The starting design is a 120-residue nanobody (VHH) that has no well-defined position on its target, an aspartate/homoserine dehydrogenase NAD-binding domain-containing protein. All interfaces here come from models, and every effect on binding is predicted from them rather than measured.

Target sequence, possibly a single domain: MSQPLNIGIAGLGTVGAGLVRLVTDHGSDLATRAGRAIDITAVSARDKKADRGIDISAIPWHDDPLALAADDGIDVVVELIGGSDGVAKDLCEAAIQNGKHVERHSARRRCCPPGSGNRS

Starting nanobody: EVQLVESGGGLVKPGGSLRLSCAASGFTISYSRMAWFRQAPGKEREFVSAIYGGGRTFYADSVKGRFTISRDNAKNSLYLQMNSLRAEDTAVYYCAAKDYANGIYYFAYWGQGTLVTVSS

A model of the two together, with the target as the first chain:
């Protein structure tokens, strides 16, 4: 059995909460499409107590999103905080410096080299 | 037929130590992601610590440096060593597991919990 792809999600707005629900409800379909299981290893967001329509009480949590970049159990940081600088930029830079892949959703903005620059 | 049974809870004074155990049956913990969560009275359940199949450990910021998660594969058991206990550590502590072999990519297996009370 191949090892899961371990993701850390920074930002639990509509897109982030949707991703958690997708993995929780449809993990087998995602594993088929990805070729390996997908695990939400940890998440981070600004307000732990905000109502997001998901049960975060059963998900490992970091108060500081930069901890996702330092978490040796995470392979990919999914950056959904947004913005072209500040925390989102710091997170992406730290994740890349620690050898992790970074994914951004819907971003027109790039805190991160598009890693995919030689092939994007 | 999967069961997780916690034990070792009790009353302890601030600054004291306590060791929790979680006996697993119906699956082999060495291939699973195991975790401790806790729920204080009147609060939502929150993540405490996890151990991955490769032995890597992960801690919530509030317990890092004070708590140590471990497992004993021969006894199929998970442990949480809690040192330097504080009043805010008072909670029911739950053992939880993911079951990737059955396509479950979230903590679906839970024990009934063991109460830890930290009080003078």
């Amino acid at each position: 059995m191949s090892q899961p792809l371990n993701i850390g999600i920074a930002g639990l707005g509509t897109v982030g909460a949707g991703l958690v629900r997708l993995v929780t409800d449809h993990g087998s379909d995602l594993a088929t499409r990805a070729g390996r299981a997908i695990d939400i290893t940890a998440v981070s967001a600004r307000d732990k107590k905000a109502d997001r329509g998901i049960d975060i009480s059963a998900i490992p949590w970091h108060d500081d999103p930069l901890a996702l970049a330092a978490d040796d159990g995470i392979d990919v940081v999914v950056e959904l905080i947004g913005g072209s600088d500040g925390v989102a930029k710091d997170l992406c830079e730290a994740a890349i410096q620690n050898g992790k892949h970074v994914e951004r959703h819907s971003a027109r903005r790039r805190c991160c080299p598009p890693g995919s620059g030689n092939r994007s | 037929e999967v069961q997780l049974v916690e034990s070792g809870g009790g009353l302890v004074k601030p600054g004291g130590s306590l060791r929790l155990s979680c006996a697993a049956s119906g699956f082999t913990i060495s291939y699973s992601r195991m975790a401790w969560f806790r729920q204080a009275p009147g609060k939502e359940r929150e993540f405490v610590s996890a151990i991955y199949g490769g032995g890597r450990t992960f801690y919530a910021d509030s317990v890092k440096g004070r708590f140590t998660i471990s497992r004993d594969n021969a006894k199929n058991s998970l442990y949480l060593q809690m040192n330097s206990l504080r009043a805010e550590d008072t909670a029911v502590y739950y053992c939880a597991a993911k079951d990737y072999a059955n396509g479950i990519y979230y903590f679906a297996y839970w024990g009934q919990g063991t109460l830890v009370t930290v009080s003078s």

Each step mutates the nanobody and is compared with the baseline, the best design up to that point. The first is F107->Y in CDR3, where the original phenylalanine has no contacts that can be assigned. The variant ranks worse. Its placement is also uncertain, so the cost of the added hydroxyl has no structural explanation.

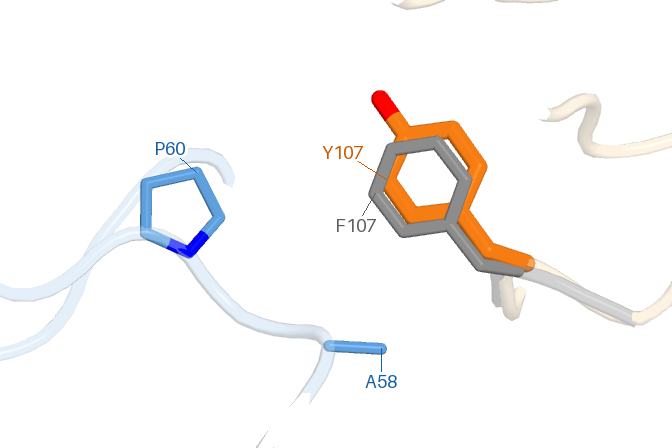
F107->Y, with the old side chain in gray, the new one in orange, and target A58 and P60 in blue. Dashes in these pictures mark polar contacts in a single prediction; the text follows the consensus of the predictions, so the two can differ.

K98->T replaces a CDR3 lysine, also without a known partner, with a short, neutral side chain. The predicted effect is negative. No reliable pose emerges, though the loss hints that lysine's charge or reach is useful.

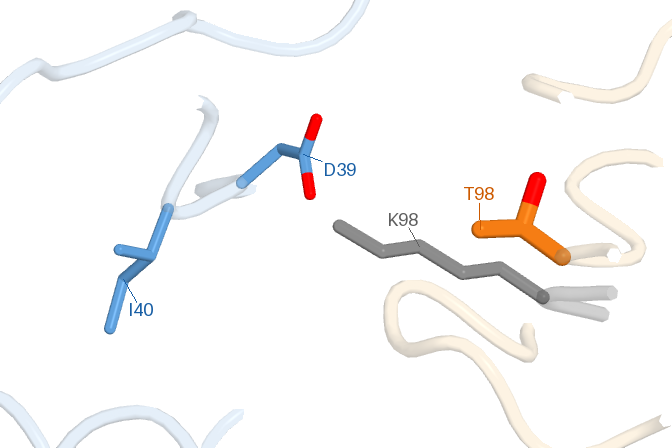
K98->T with target D39 and I40.

Y100->D exchanges a CDR3 aromatic ring, whose contacts are likewise undefined, for a small acid. This variant is a poorer predicted binder. It remains unplaced, and the lost ring cannot be separated from the added charge as a cause.

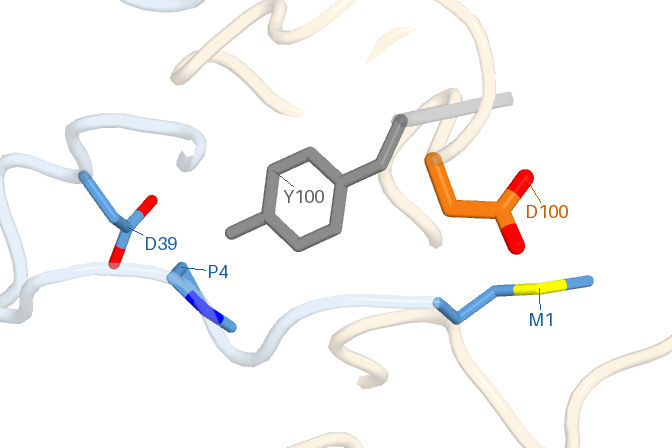
Y100->D with target M1, P4 and D39.

Y100->V puts a small hydrophobic residue at the same position. It too ranks worse, with the pose unresolved. Since both an acidic and a nonpolar replacement fall short, the tyrosine itself may matter.

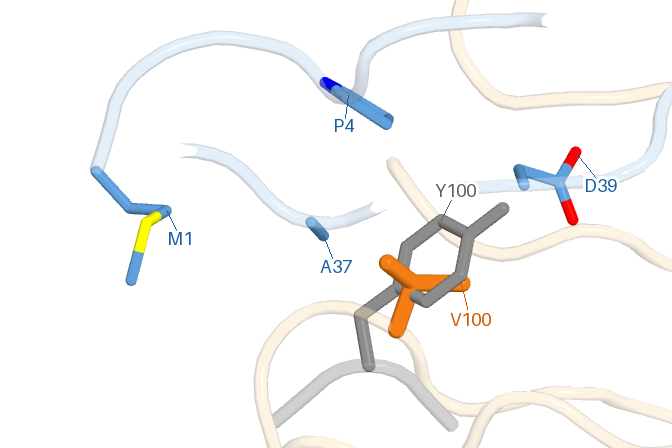
Y100->V with target M1, P4, A37 and D39.

G53->D adds an acidic side chain at a CDR2 glycine with no established contacts. The mutation is predicted to be beneficial and enters the baseline. The nanobody now adopts a defined pose, in which D53 only brushes target Q3 and P4. So light a contact hardly explains the gain; replacing a flexible glycine may instead steady the loop.

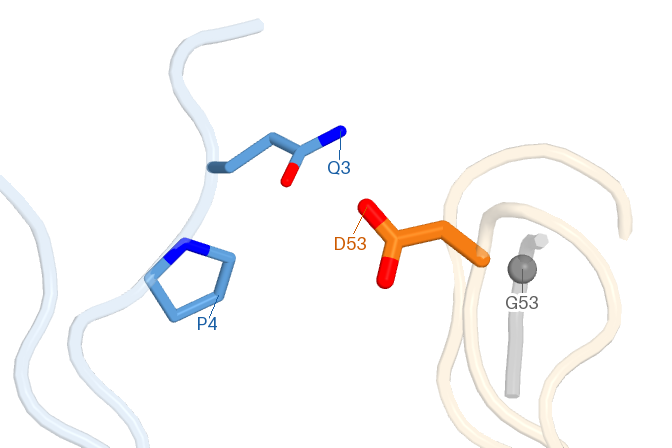
G53->D with target Q3 and P4.

The next step combines F58->R in CDR2 with G103->K in CDR3. In the baseline, F58 rests against target T41 and D71, while G103 grazes target S28. The pair is expected to reduce affinity, and the pose becomes uncertain. Both mutations add long, positive side chains, and neither can be blamed alone.

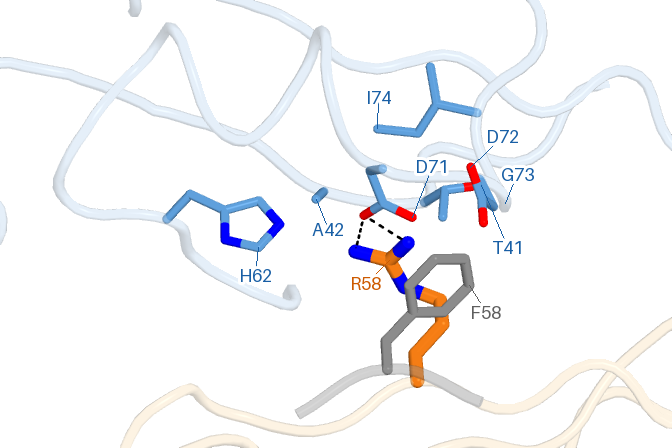
F58->R with nearby target residues, including T41, H62 and D71.

Y105->R alters a CDR3 tyrosine that lies against target G27 and S28, in a helix, and A37, in a loop. The variant ranks far worse and loses its defined placement. These small target residues probably offer a shallow surface that suits a flat ring better than a flexible, charged chain.

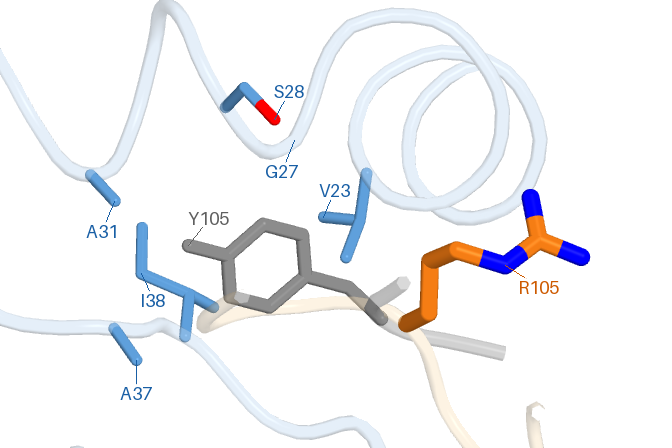
Y105->R with target V23, G27, S28, A31, A37 and I38.

K98->Y replaces the lysine, which in this baseline forms a salt bridge with target D39. The predicted effect is strongly negative, and no dependable pose remains. Tyrosine cannot supply the positive charge, a deficit that could also explain the earlier threonine result.

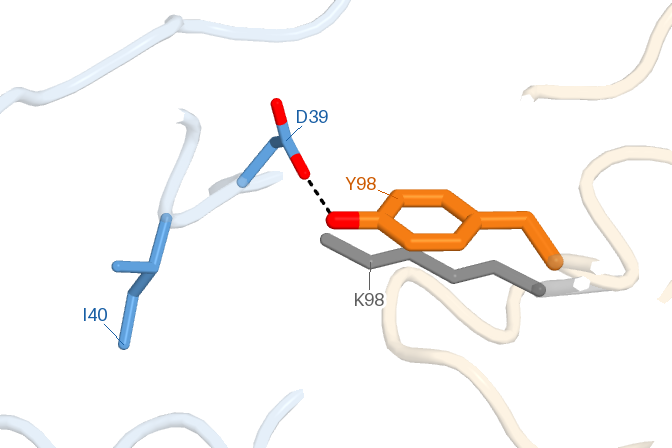
K98->Y with target D39 and I40.

D53->T changes the aspartate that lightly contacts target Q3 and P4. The variant is a poorer predicted binder, with an unsettled position. Simply having a side chain here is apparently not enough: aspartate's charge or backbone preferences may matter, but the contacts do not say which.

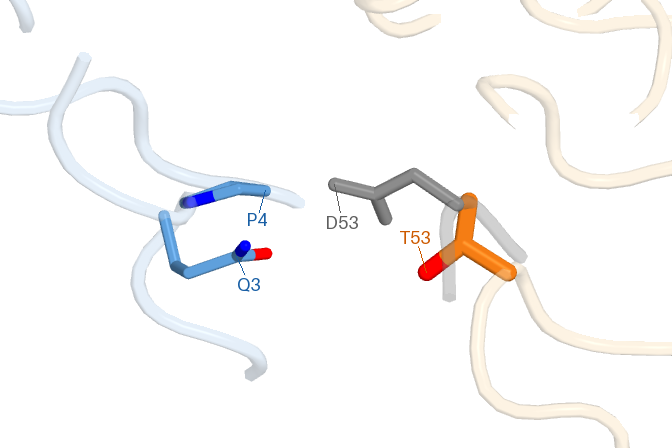
D53->T with target Q3 and P4.

F58->Y adds a hydroxyl to the ring that meets target T41 and D71. This is predicted to be strongly deleterious, and the nanobody can no longer be placed reliably. One possibility is that the site has no room for a longer side chain, which would also fit the arginine-containing variant.

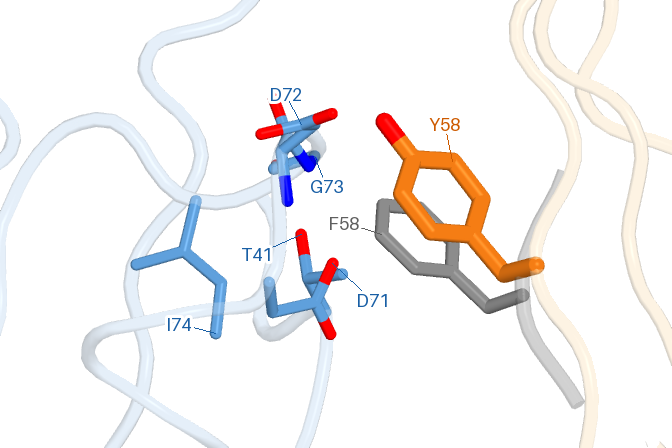
F58->Y with target T41, D71, D72, G73 and I74.

Y105->D substitutes a short acid for the ring covering target G27, S28 and A37. It is expected to reduce affinity greatly, and the pose is again undefined. With either charge faring badly here, loss of aromatic packing is the likely common cause.

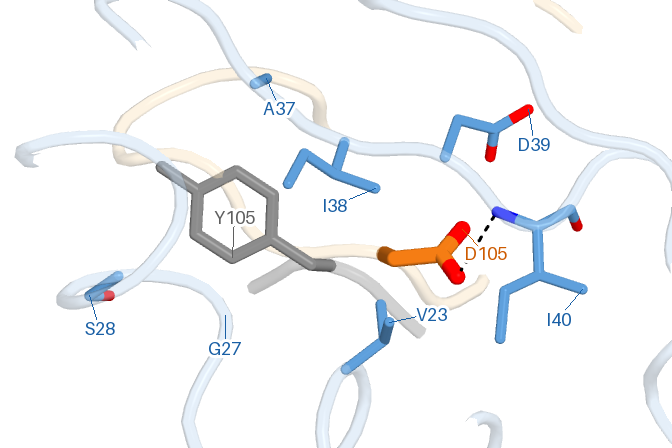
Y105->D with nearby target residues, including G27, S28, A37 and D39.

F107->N puts a small amide in place of the phenylalanine, which now sits against target P60. The variant ranks far worse and has no clear binding position. Aromatic rings stack well on proline, and asparagine probably cannot replace that nonpolar contact.

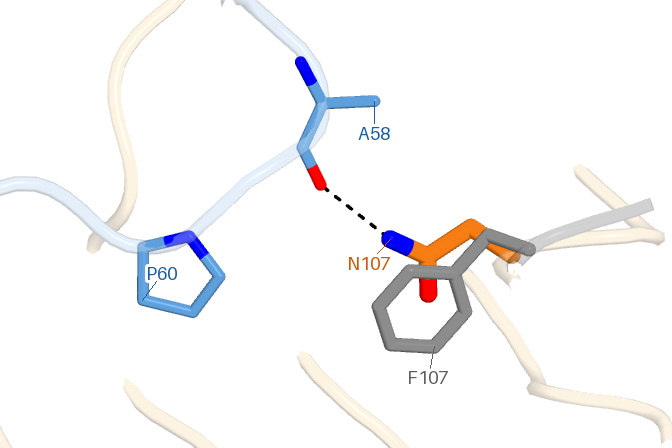
F107->N with target A58 and P60.

Y106->H changes a CDR3 residue that leans on T24 in a target helix. The predicted effect is positive, and H106 joins D53 in the baseline. Histidine keeps the T24 contact, while elsewhere binder F58 loses its contact with target T41. The smaller ring may let the nanobody settle differently, but the contacts give no clear reason for the gain.

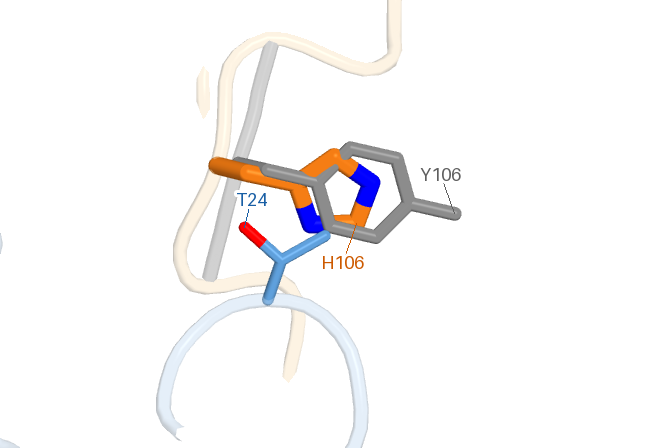
Y106->H with target T24.

F107->Y is now made in this baseline, where the phenylalanine still contacts target P60. The variant is a much poorer predicted binder, and its pose is indeterminate. Taken with the earlier tyrosine and asparagine results, this suggests that the site prefers a wholly nonpolar ring, perhaps because a hydroxyl would be buried without a partner.

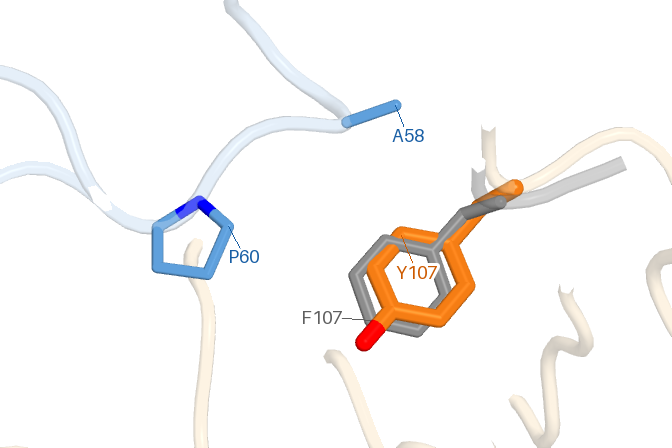
F107->Y with target A58 and P60.

Y52->V and F58->S together remove two aromatic rings from CDR2. Beforehand, Y52 lies against target T41 and G73, and F58 against target A42, P60, H62 and D71. The pair is expected to enhance affinity greatly, and both mutations are carried forward. V52 retains the G73 contact, and S58 forms a hydrogen bond to D71. Binder R56 also comes to rest on target G73, while binder Y105 loses contact with target A31. Smaller side chains plausibly let CDR2 fit more closely against this acidic target loop, although neither mutation is tested alone.

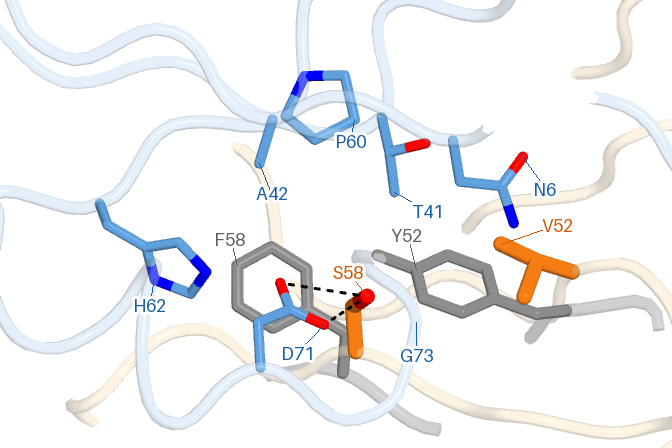
Y52->V and F58->S with nearby target residues, including T41, H62, D71 and G73.

T57->Q lengthens a CDR2 residue that has only marginal contact with target D71, D72 and G73. The mutation is predicted to be neutral and is not kept. Glutamine is just as peripheral to the same residues, suggesting that this side chain contributes little.

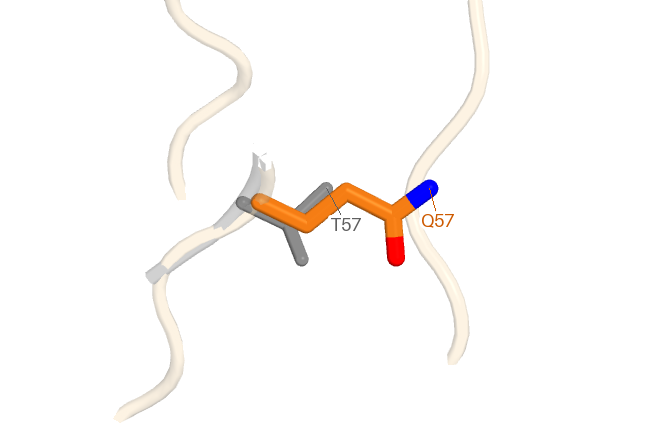
T57->Q, with no target residue near enough to be drawn.

G54->Y in CDR2 is paired with K98->Q in CDR3. G54 skims target Q3, whereas K98 makes its salt bridge to target D39 and a hydrogen bond to the backbone of target I40. The variant ranks far worse. Y54 lies against Q3 and hydrogen-bonds to it, but Q98 keeps only a faint contact with D39. Binder D53 loses its contact with target P4, as does binder Y105 with target V23. Binder D61 gains hydrogen bonds to the backbone of target D63 and D64, while approaching the like charge of D63. Losing the lysine is a plausible cause, given the other mutations at 98, but Y54 may share responsibility.

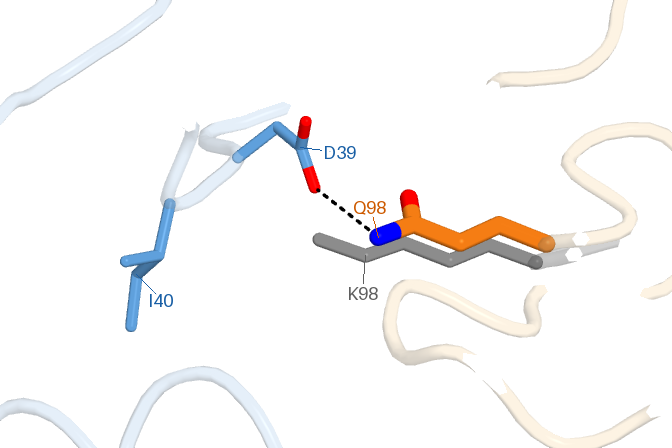
K98->Q with target D39 and I40.

R33->H in CDR1 is combined with Y100->G in CDR3. R33 hydrogen-bonds to target N6 and lies against target D39, forming a salt bridge; Y100 contacts target P4 and D39 and hydrogen-bonds to the latter. The pair is predicted to be deleterious. H33 hydrogen-bonds to D39 and touches target T41, but the salt bridge is gone and G100 makes no lasting contact. Binder F37 gains contact with target P60, while binder S58 loses its bond to target D71 and binder Y105 parts from target V23. A looser hold around D39 probably contributes, though the two mutations cannot be separated.

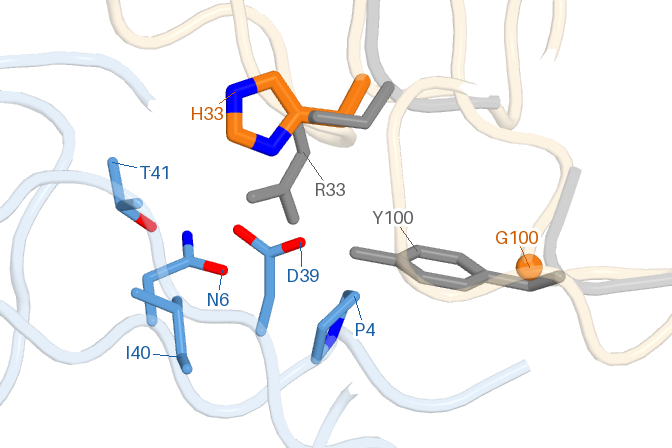
R33->H and Y100->G with target P4, N6, D39, I40 and T41.

The best design overall carries Y52->V, G53->D, F58->S and Y106->H. It is a far better predicted binder than the starting nanobody, and its interface is modelled with confidence.

Final nanobody: EVQLVESGGGLVKPGGSLRLSCAASGFTISYSRMAWFRQAPGKEREFVSAIVDGGRTSYADSVKGRFTISRDNAKNSLYLQMNSLRAEDTAVYYCAAKDYANGIYHFAYWGQGTLVTVSS

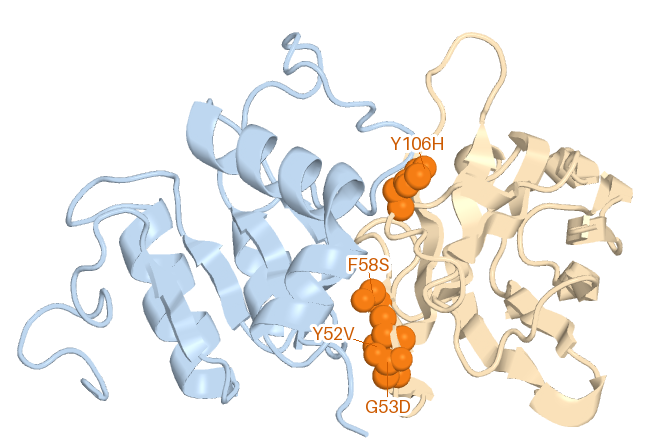
The final complex, with the target in pale blue, the binder in pale orange, and side chains that differ from the start as orange spheres.

The predictions favor a binder that surrounds target D39 with positive charge and hydrogen-bond donors, supplied here by R33, K98 and Y100. They also favor rings in CDR3: tyrosine at 105 across target V23, G27, S28 and A37, histidine at 106 against target T24, and phenylalanine at 107 on target P60. Binder framework residues F37, R45, F47 and W110 extend the interface along target S57 to P60, although their importance is untested.

In CDR2, the predictions favor compact side chains: aspartate at 53 beside target Q3 and P4, and valine at 52 together with serine at 58 against the target loop bearing D71 and G73. Nearby, binder R56 forms a salt bridge with target D75, while binder position 57 accepts threonine or glutamine. The changes to avoid, by these predictions, are removing the charge at 98, stripping the rings from 100, 105 or 107, and placing tyrosine at 58 or 107.